# Shaping a minibinder against a phage tail protein

Our target is a phage tail protein from a bacterial source, possibly just one domain of it: MLVETQEAIIQALTELNVFRHLDGWQGNIEELIKVPTKLPSAHVALGEIIYGEEPAAIGSKLSLDDMVWNVIITASNVRDRKSGAVECYSLIESSADKLKMMKIADGWLWPEGAKLLYAKNGLSVYGLSLRIETEQ

Our starting design is a minibinder of 68 residues: SEDLVNKVIEVGKLLSPPAKAAIAAASSGKSSDKARRRVRREVWESAEEVLQDLSVREFEELVDMLIQ

Folding the sequences together gives this model.
């Protein structure tokens, strides 16, 4: 399920045809920014799993309430910072619009927000946060 | 704006019974994130083909108009 979710998000972003590099990511952001890739790039990482709070009865499985996934979007700002930031804004908006209400297993993907993660050394890096919402 | 209002009317004709129930629950009580997420899901499932071309912002606005 987690690998399948990651792959589904990558496949959807591939269909946008705006990223020169797409992959999963399972490490920290500080390691990610050191890996040379063609830009713009996106990396899909699991951010958080939220489990049900109520203790399971004996023999019951732990249920997942929600998951948070991050799309880490990187663009070059070597020419100037304004161009790099504007490119990231367009990439964020296109990705969010593509991924909204995407059905994944027993849930639905919704873009919750985006934030600046890194803006140094000729790179602009934003994180797009996505929630998989399950039925009650 | 006028195009979105027309979209809301069209979607309203397509709402399933669960979608109508979710909207009624969100409209009659104090709004919660969970109630709004349910409306979003049920509305989408009712009218997916009509809704696919909306941006995230436009879909959020449509949901707001339905809950009113």
């Amino acid at each position: 399920m987690l690998v399948e979710t990651q792959e589904a998000i990558i496949q959807a972003l591939t269909e946008l045809n705006v990223f020169r590099h797409l992959d999963g990511w399972q490490g920290n952001i500080e390691e990610l920014i050191k890996v040379p890739t063609k830009l713009p790039s996106a990396h899909v990482a699991l951010g958080e799993i939220i489990y049900g709070e109520e203790p399971a009865a004996i023999g019951s499985k732990l249920s997942l309430d929600d998951m948070v996934w991050n799309v880490i979007i990187t663009a070059s700002n070597v020419r100037d910072r304004k161009s790099g930031a504007v490119e990231c804004y367009s990439l964020i908006e296109s990705s969010a619009d593509k991924l909204k209400m995407m059905k994944i297993a027993d849930g639905w993907l919704w873009p919750e927000g985006a934030k600046l993660l890194y803006a140094k050394n000729g790179l602009s890096v934003y994180g797009l946060s996505l929630r998989i919402e399950t039925e009650q | 704006s006028e195009d979105l209002v027309n979209k809301v009317i069209e979607v309203g004709k397509l709402l399933s019974p669960p979608a109508k129930a979710a909207i009624a629950a969100a409209s009659s009580g104090k709004s919660s994130d969970k109630a709004r997420r349910r409306v979003r899901r049920e509305v989408w499932e009712s009218a997916e083909e009509v809704l696919q071309d909306l941006s995230v912002r436009e879909f959020e606005e449509l949901v707001d108009m339905l809950i009113q």

The site has a greasy patch formed by the target's M101, W108, W110 and P111. Beside it are A96, D97 and K100, and on another side lie D66, R131 and the end of the chain, E133 to Q136. The binder approaches with helix 3, helix 4 and the loop between them.

Every structure and outcome here is computed: a model scores each predicted interface, and nothing is measured in a lab. In each round, we compare one or two swaps in the binder with the incumbent, the best design so far.

## The tryptophan patch

Round 1 is E60D, and it is superior by the score. On helix 4, the binder's E60 leans against the target's W110 and makes a hydrogen bond to it. D60, one carbon shorter, keeps the contact and loses the bond. The contacts don't explain the gain, though they suggest that this bond is dispensable. We carry D60 forward.

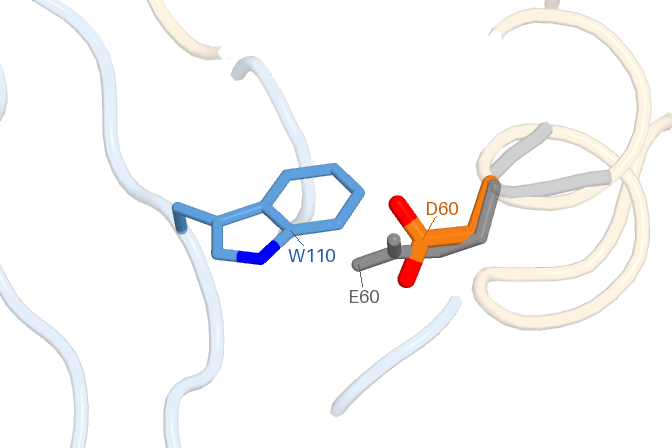
E60D beside the target's W110, with the old side chain gray, the new one orange and target residues blue, as in all the close-ups. Throughout, dashed lines are the polar contacts of just the one model drawn; the text counts only contacts that most of the models share.

Round 2, R40Y+W44D, comes out far inferior. Both positions are on helix 3. R40 lies against the target's W110 and forms a salt bridge with its E133, while W44 covers its K100 and M101. After the swaps, the model cannot place the binder with confidence. Tyrosine cannot form that salt bridge, and aspartate is a poor cover for methionine, so either swap could be responsible.

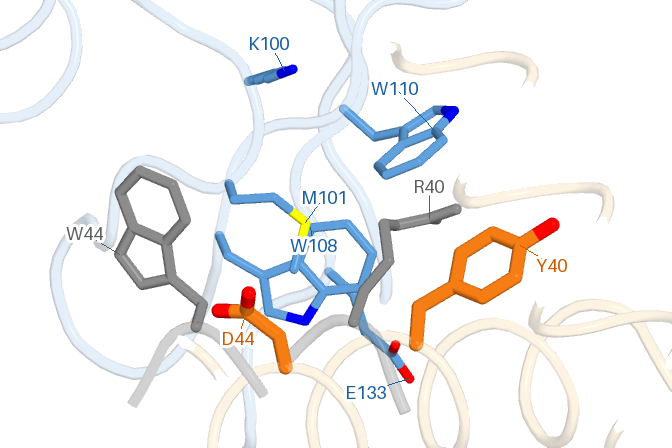
R40Y+W44D, with the target's K100, M101, W108, W110 and E133.

## Helix 3 and the loop

In round 3 we try R41Q+L54F, and the score judges it superior. R41 rests on the target's W108 and pairs with its E135. Q41 stays on W108 and trades the salt bridge for a hydrogen bond to the backbone of E133, a natural job for an amide. In the loop, F54 keeps L54's backbone hydrogen bond to the target's K100. The binder's R37 also gains a salt bridge with the target's D66. We can't divide the credit, and both swaps join the incumbent.

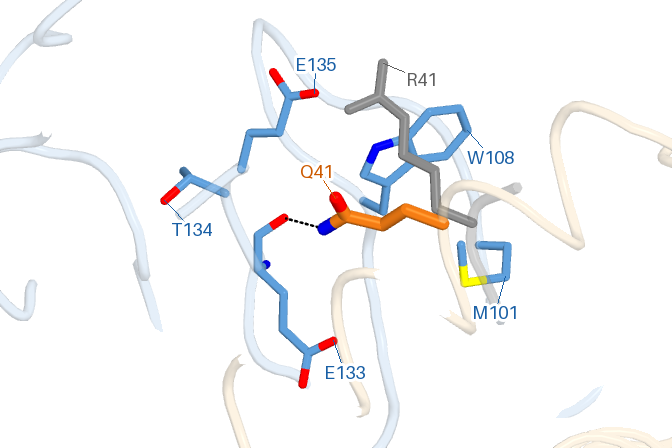
R41Q, with the target's M101, W108, E133, T134 and E135.

Round 4 is F54E alone: far inferior. The backbone bond to the target's K100 survives, and the binder's W44 picks up contact with that lysine. But R37 loses the target's D66, and Q41 loses the backbone of E133. So a loop swap is felt well along helix 3. Perhaps a hydrophobic side chain at 54 helps set the binder's shape, and a charged one does not.

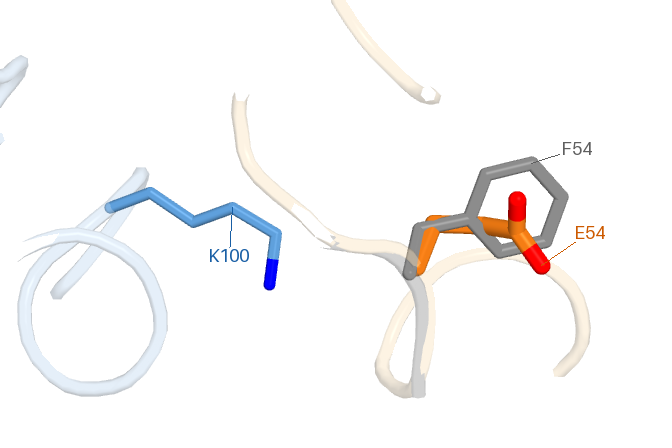
F54E, with the target's K100.

Round 5, Q41R+D60E, restores two starting residues and scores as far inferior. R41 touches the target's W108 and E135 but lacks glutamine's bond to the E133 backbone, and the binder's R37 again loses its bridge to D66. E60 meets the target's W110 much as D60 does. We are left with the starting design plus L54F, so phenylalanine alone cannot account for our progress.

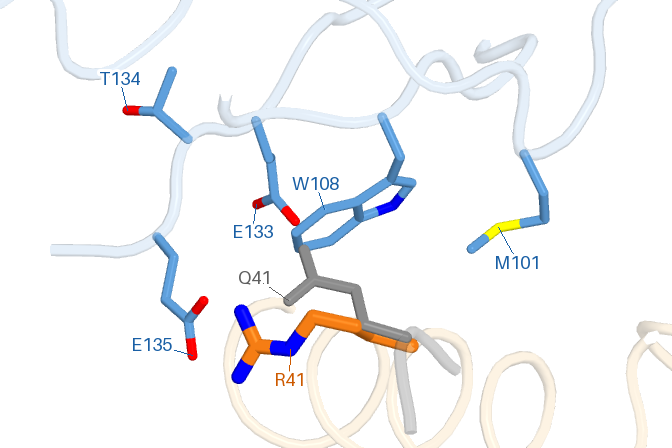
Q41R, with the target's M101, W108, E133, T134 and E135.

For round 6 we make E45K+F54W, which proves superior by the score. E45 on helix 3 lies against the target's W108. K45 does too, and adds a salt bridge with E135, a sensible charge match for this acidic edge. W54 keeps the backbone bond to the target's K100, and the binder's L51 and Q52 now make backbone bonds to it as well. R37 also reaches the target's Q136. Either swap may contribute, and both go into the new incumbent.

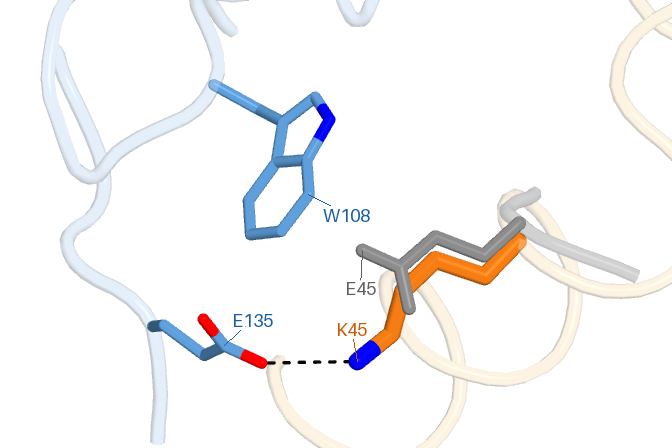
E45K, with the target's W108 and E135.

With Q41R+V56E, round 7 is far inferior. In the incumbent, Q41 touches the target's W108 and bonds to the backbone of E133, T134 and Q136. V56, on helix 4, nestles among the target's A96, K100, W110 and P111, with a backbone bond to D97. The variant has no reliable docking. It gives up a well-connected amide and puts a charge in a largely nonpolar niche, and either could be costly.

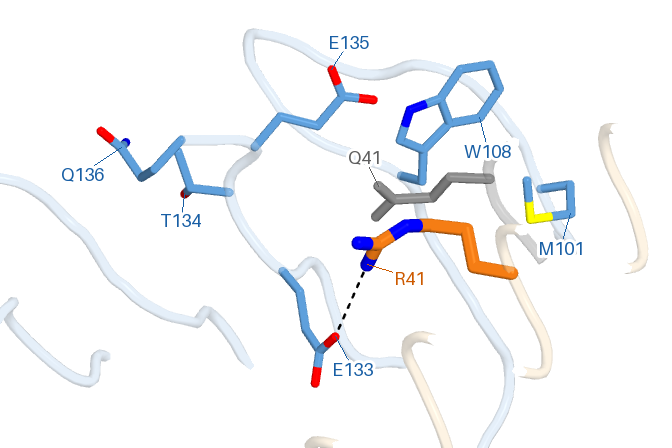
Q41R, with the target's M101, W108, E133, T134, E135 and Q136.

Round 8 brings R40T+K45E, and the score finds it far inferior. R40 spans the target's M101 and W110 and pairs with E133, while K45 lies on W108 and pairs with E135. Notice that each offers a carbon stem to the greasy patch and a positive tip to an acid. Threonine is short and neutral, and glutamate reverses the charge, which may be why the binder's placement becomes uncertain.

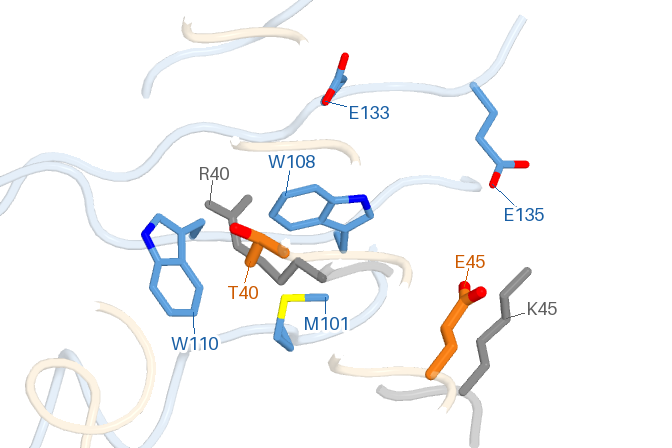
R40T+K45E, with the target's M101, W108, W110, E133 and E135.

## The loop and the rim

Round 9, the single swap S55L, is far inferior too. This loop serine only grazes the target's D97 and K100, yet with leucine the model finds no trustworthy binding position. Such light contacts don't explain the result. Serine just before a helix often caps it, so leucine may unsettle the start of helix 4, or it may simply be too bulky.

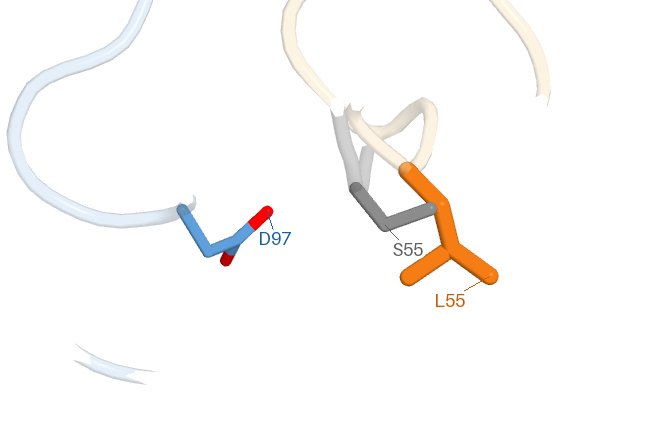
S55L, with the target's D97.

Round 10 is K34Q+D60S, and the score is about level. K34 on helix 3 skims the target's E53 and Q136, and Q34 makes a hydrogen bond to Q136. Position 60 only brushes the target's W110, before and after. These look like tolerant rim positions, unless the two effects cancel. The incumbent stays.

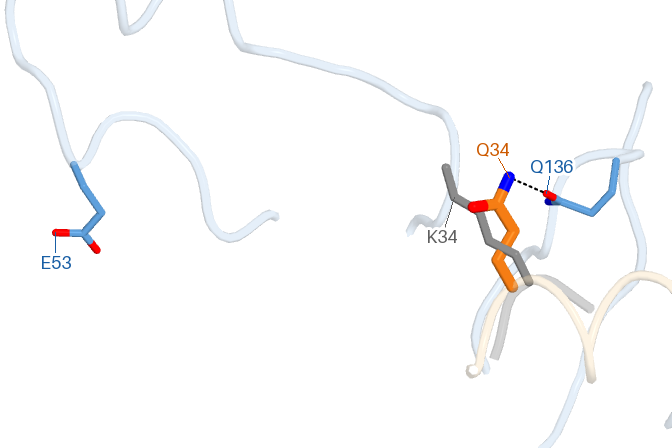
K34Q, with the target's E53 and Q136.

## Around W110 and M101

V56M+D60E, our round 11, is far inferior by the score. V56 fits against the target's A96, K100, W110 and P111, whereas D60 has only slight contact with W110. The variant yields no dependable complex. Methionine is nonpolar but longer than valine, so it may overfill the niche. Still, E60 has been on the inferior side of each comparison, so we can't blame methionine alone.

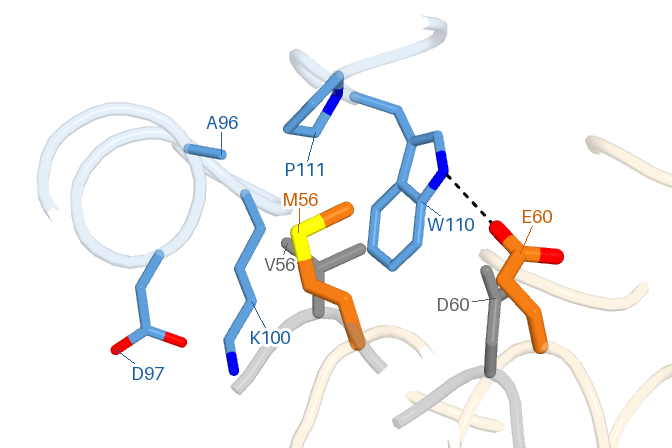
V56M+D60E, with the target's A96, D97, K100, W110 and P111.

In round 12, W44E by itself is far inferior. W44 covers the target's M101, and with glutamate there the model no longer settles on a docking. Here we do isolate position 44. Both acids tried there accompany a large drop, consistent with this patch favoring a broad nonpolar surface.

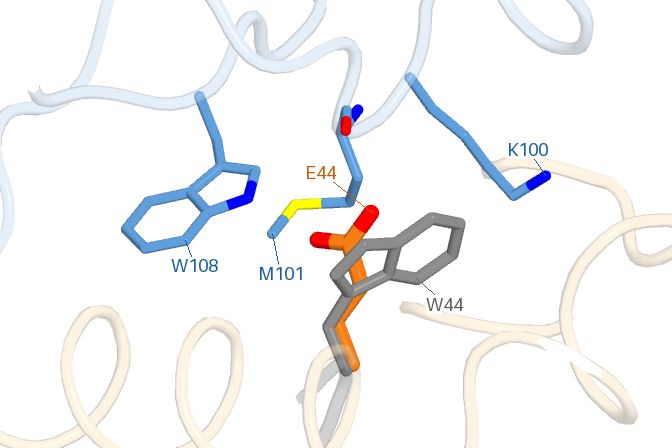
W44E, with the variant laid onto the earlier design's pose beside the target's K100, M101 and W108.

## Around K100 and the target's chain end

Round 13, Q52V, leaves the score essentially unchanged. Q52, at the end of helix 3, bonds through its backbone to the target's K100, and valine does the same. The binder's R37 loses contact with the target's Q136, at no evident cost. We keep Q52.

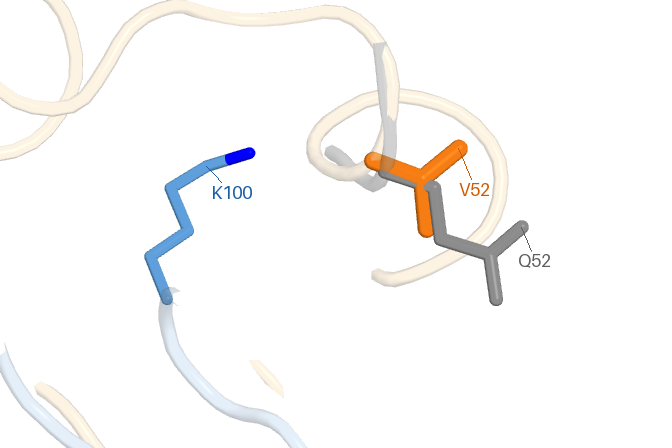
Q52V, with the target's K100.

Round 14 pairs R37Y+W54I and turns out far inferior. R37 on helix 3 bridges to the target's D66 and E133, despite the like charge of its R131 nearby. Y37 touches W108, E133 and T134 and bonds to the E133 backbone, but forms neither salt bridge. I54 keeps its backbone bond to the target's K100, while L51 and Q52 lose theirs. The binder's K34 newly pairs with the target's D65, and W44 touches K100. Those gains apparently don't make up for the losses, whichever swap matters more.

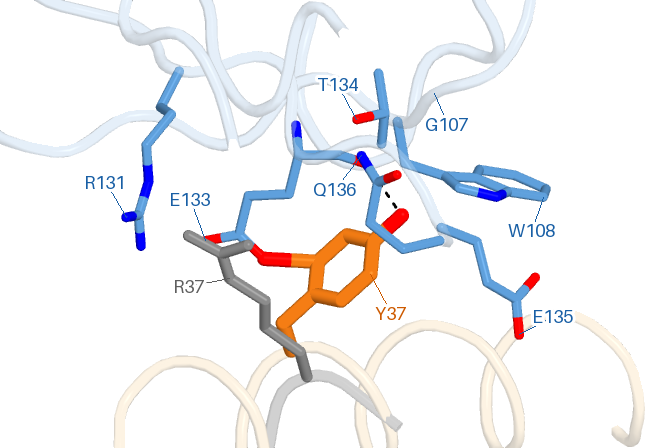
R37Y, with the target's G107, W108, R131, E133, T134, E135 and Q136.

Q52N, in round 15, is neither superior nor inferior. Asparagine preserves the backbone bond to the target's K100. With three side chains scoring alike, the backbone seems to do the work at 52. The incumbent remains.

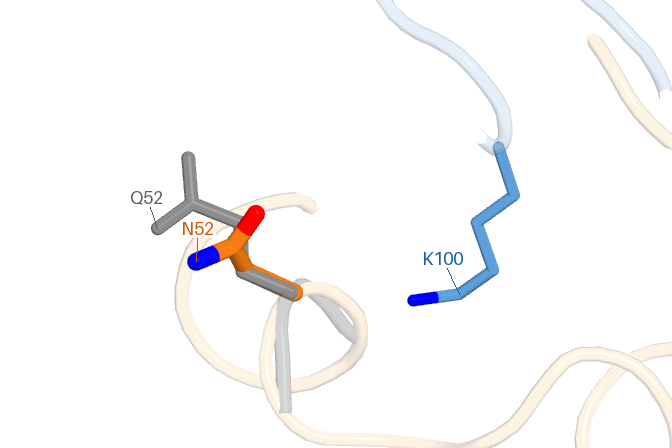
Q52N, with the target's K100.

Round 16 is R38Q+F59I, and by the score it is far inferior. R38 on helix 3 lies along the target's Q136 and bonds to its backbone, whereas Q38 hardly reaches it. F59 on helix 4 covers the target's M101 and W110. The smaller I59 touches K100 and W110, leaving M101. The binder's R37 also loses D66 and Q136, although its E42 is no longer near the like-charged E135. Either shortened side chain could be loosening the fit.

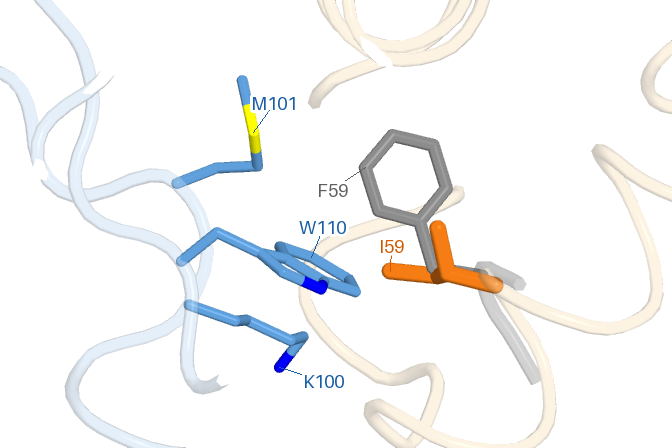
F59I, with the target's K100, M101 and W110.

Round 17, R37Q+R40N, also scores as far inferior. Between them, these arginines pair with the target's D66 and E133 and touch its M101, W110 and Q136. With amides in their place, the predicted docking is unreliable. Losing both reach and positive charge is a plausible cause, though we can't separate the two positions.

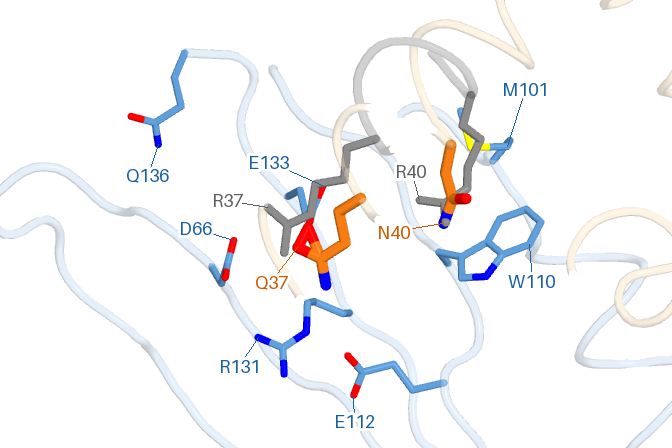
R37Q+R40N, with the target's D66, M101, W110, E112, R131, E133 and Q136.

## What this target wants

The best design is the one from round 6, carrying R41Q+E45K+L54W+E60D: SEDLVNKVIEVGKLLSPPAKAAIAAASSGKSSDKARRRVRQEVWKSAEEVLQDWSVREFDELVDMLIQ

It is far superior to the start by the score, and its interface is predicted with confidence. Whether it really binds is unknown.

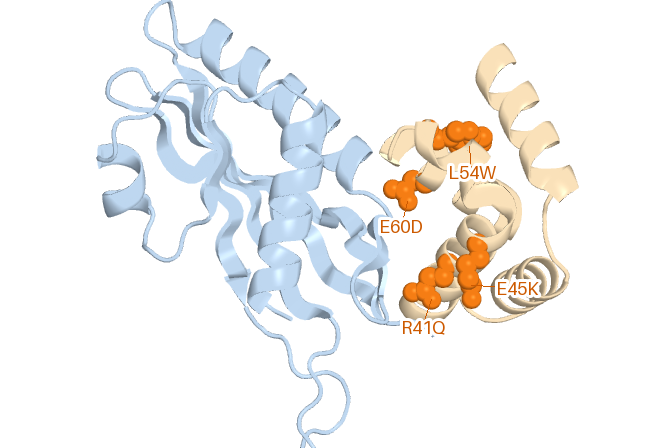
The final complex, with the target pale blue, the binder pale orange and side chains that differ from the start as orange spheres.

The predictions favor nonpolar cover around the target's M101 and W110: broad rings at binder positions 44 and 59, and a compact valine at 56. Along the acidic edge, they favor long, positive side chains, with R37 and R40 meeting the target's D66 and E133, and K45 meeting its E135. Against the backbone of the target's chain end, they favor the amide of Q41 and the reach of R38. Most of these preferences come from paired swaps, so they are less certain than the evidence at 44, 54 and 55.

Around the target's K100, the favored design uses backbone bonds from 51, 52 and 54, with an aromatic at 54 and serine at 55. Position 52 tolerates change, 34 appears to, and a short side chain seems enough at 60. The predictions argue against acids at 44 or 54 and leucine at 55 and, more tentatively, against longer side chains at 56 or removing the positive charges that face the target's acids.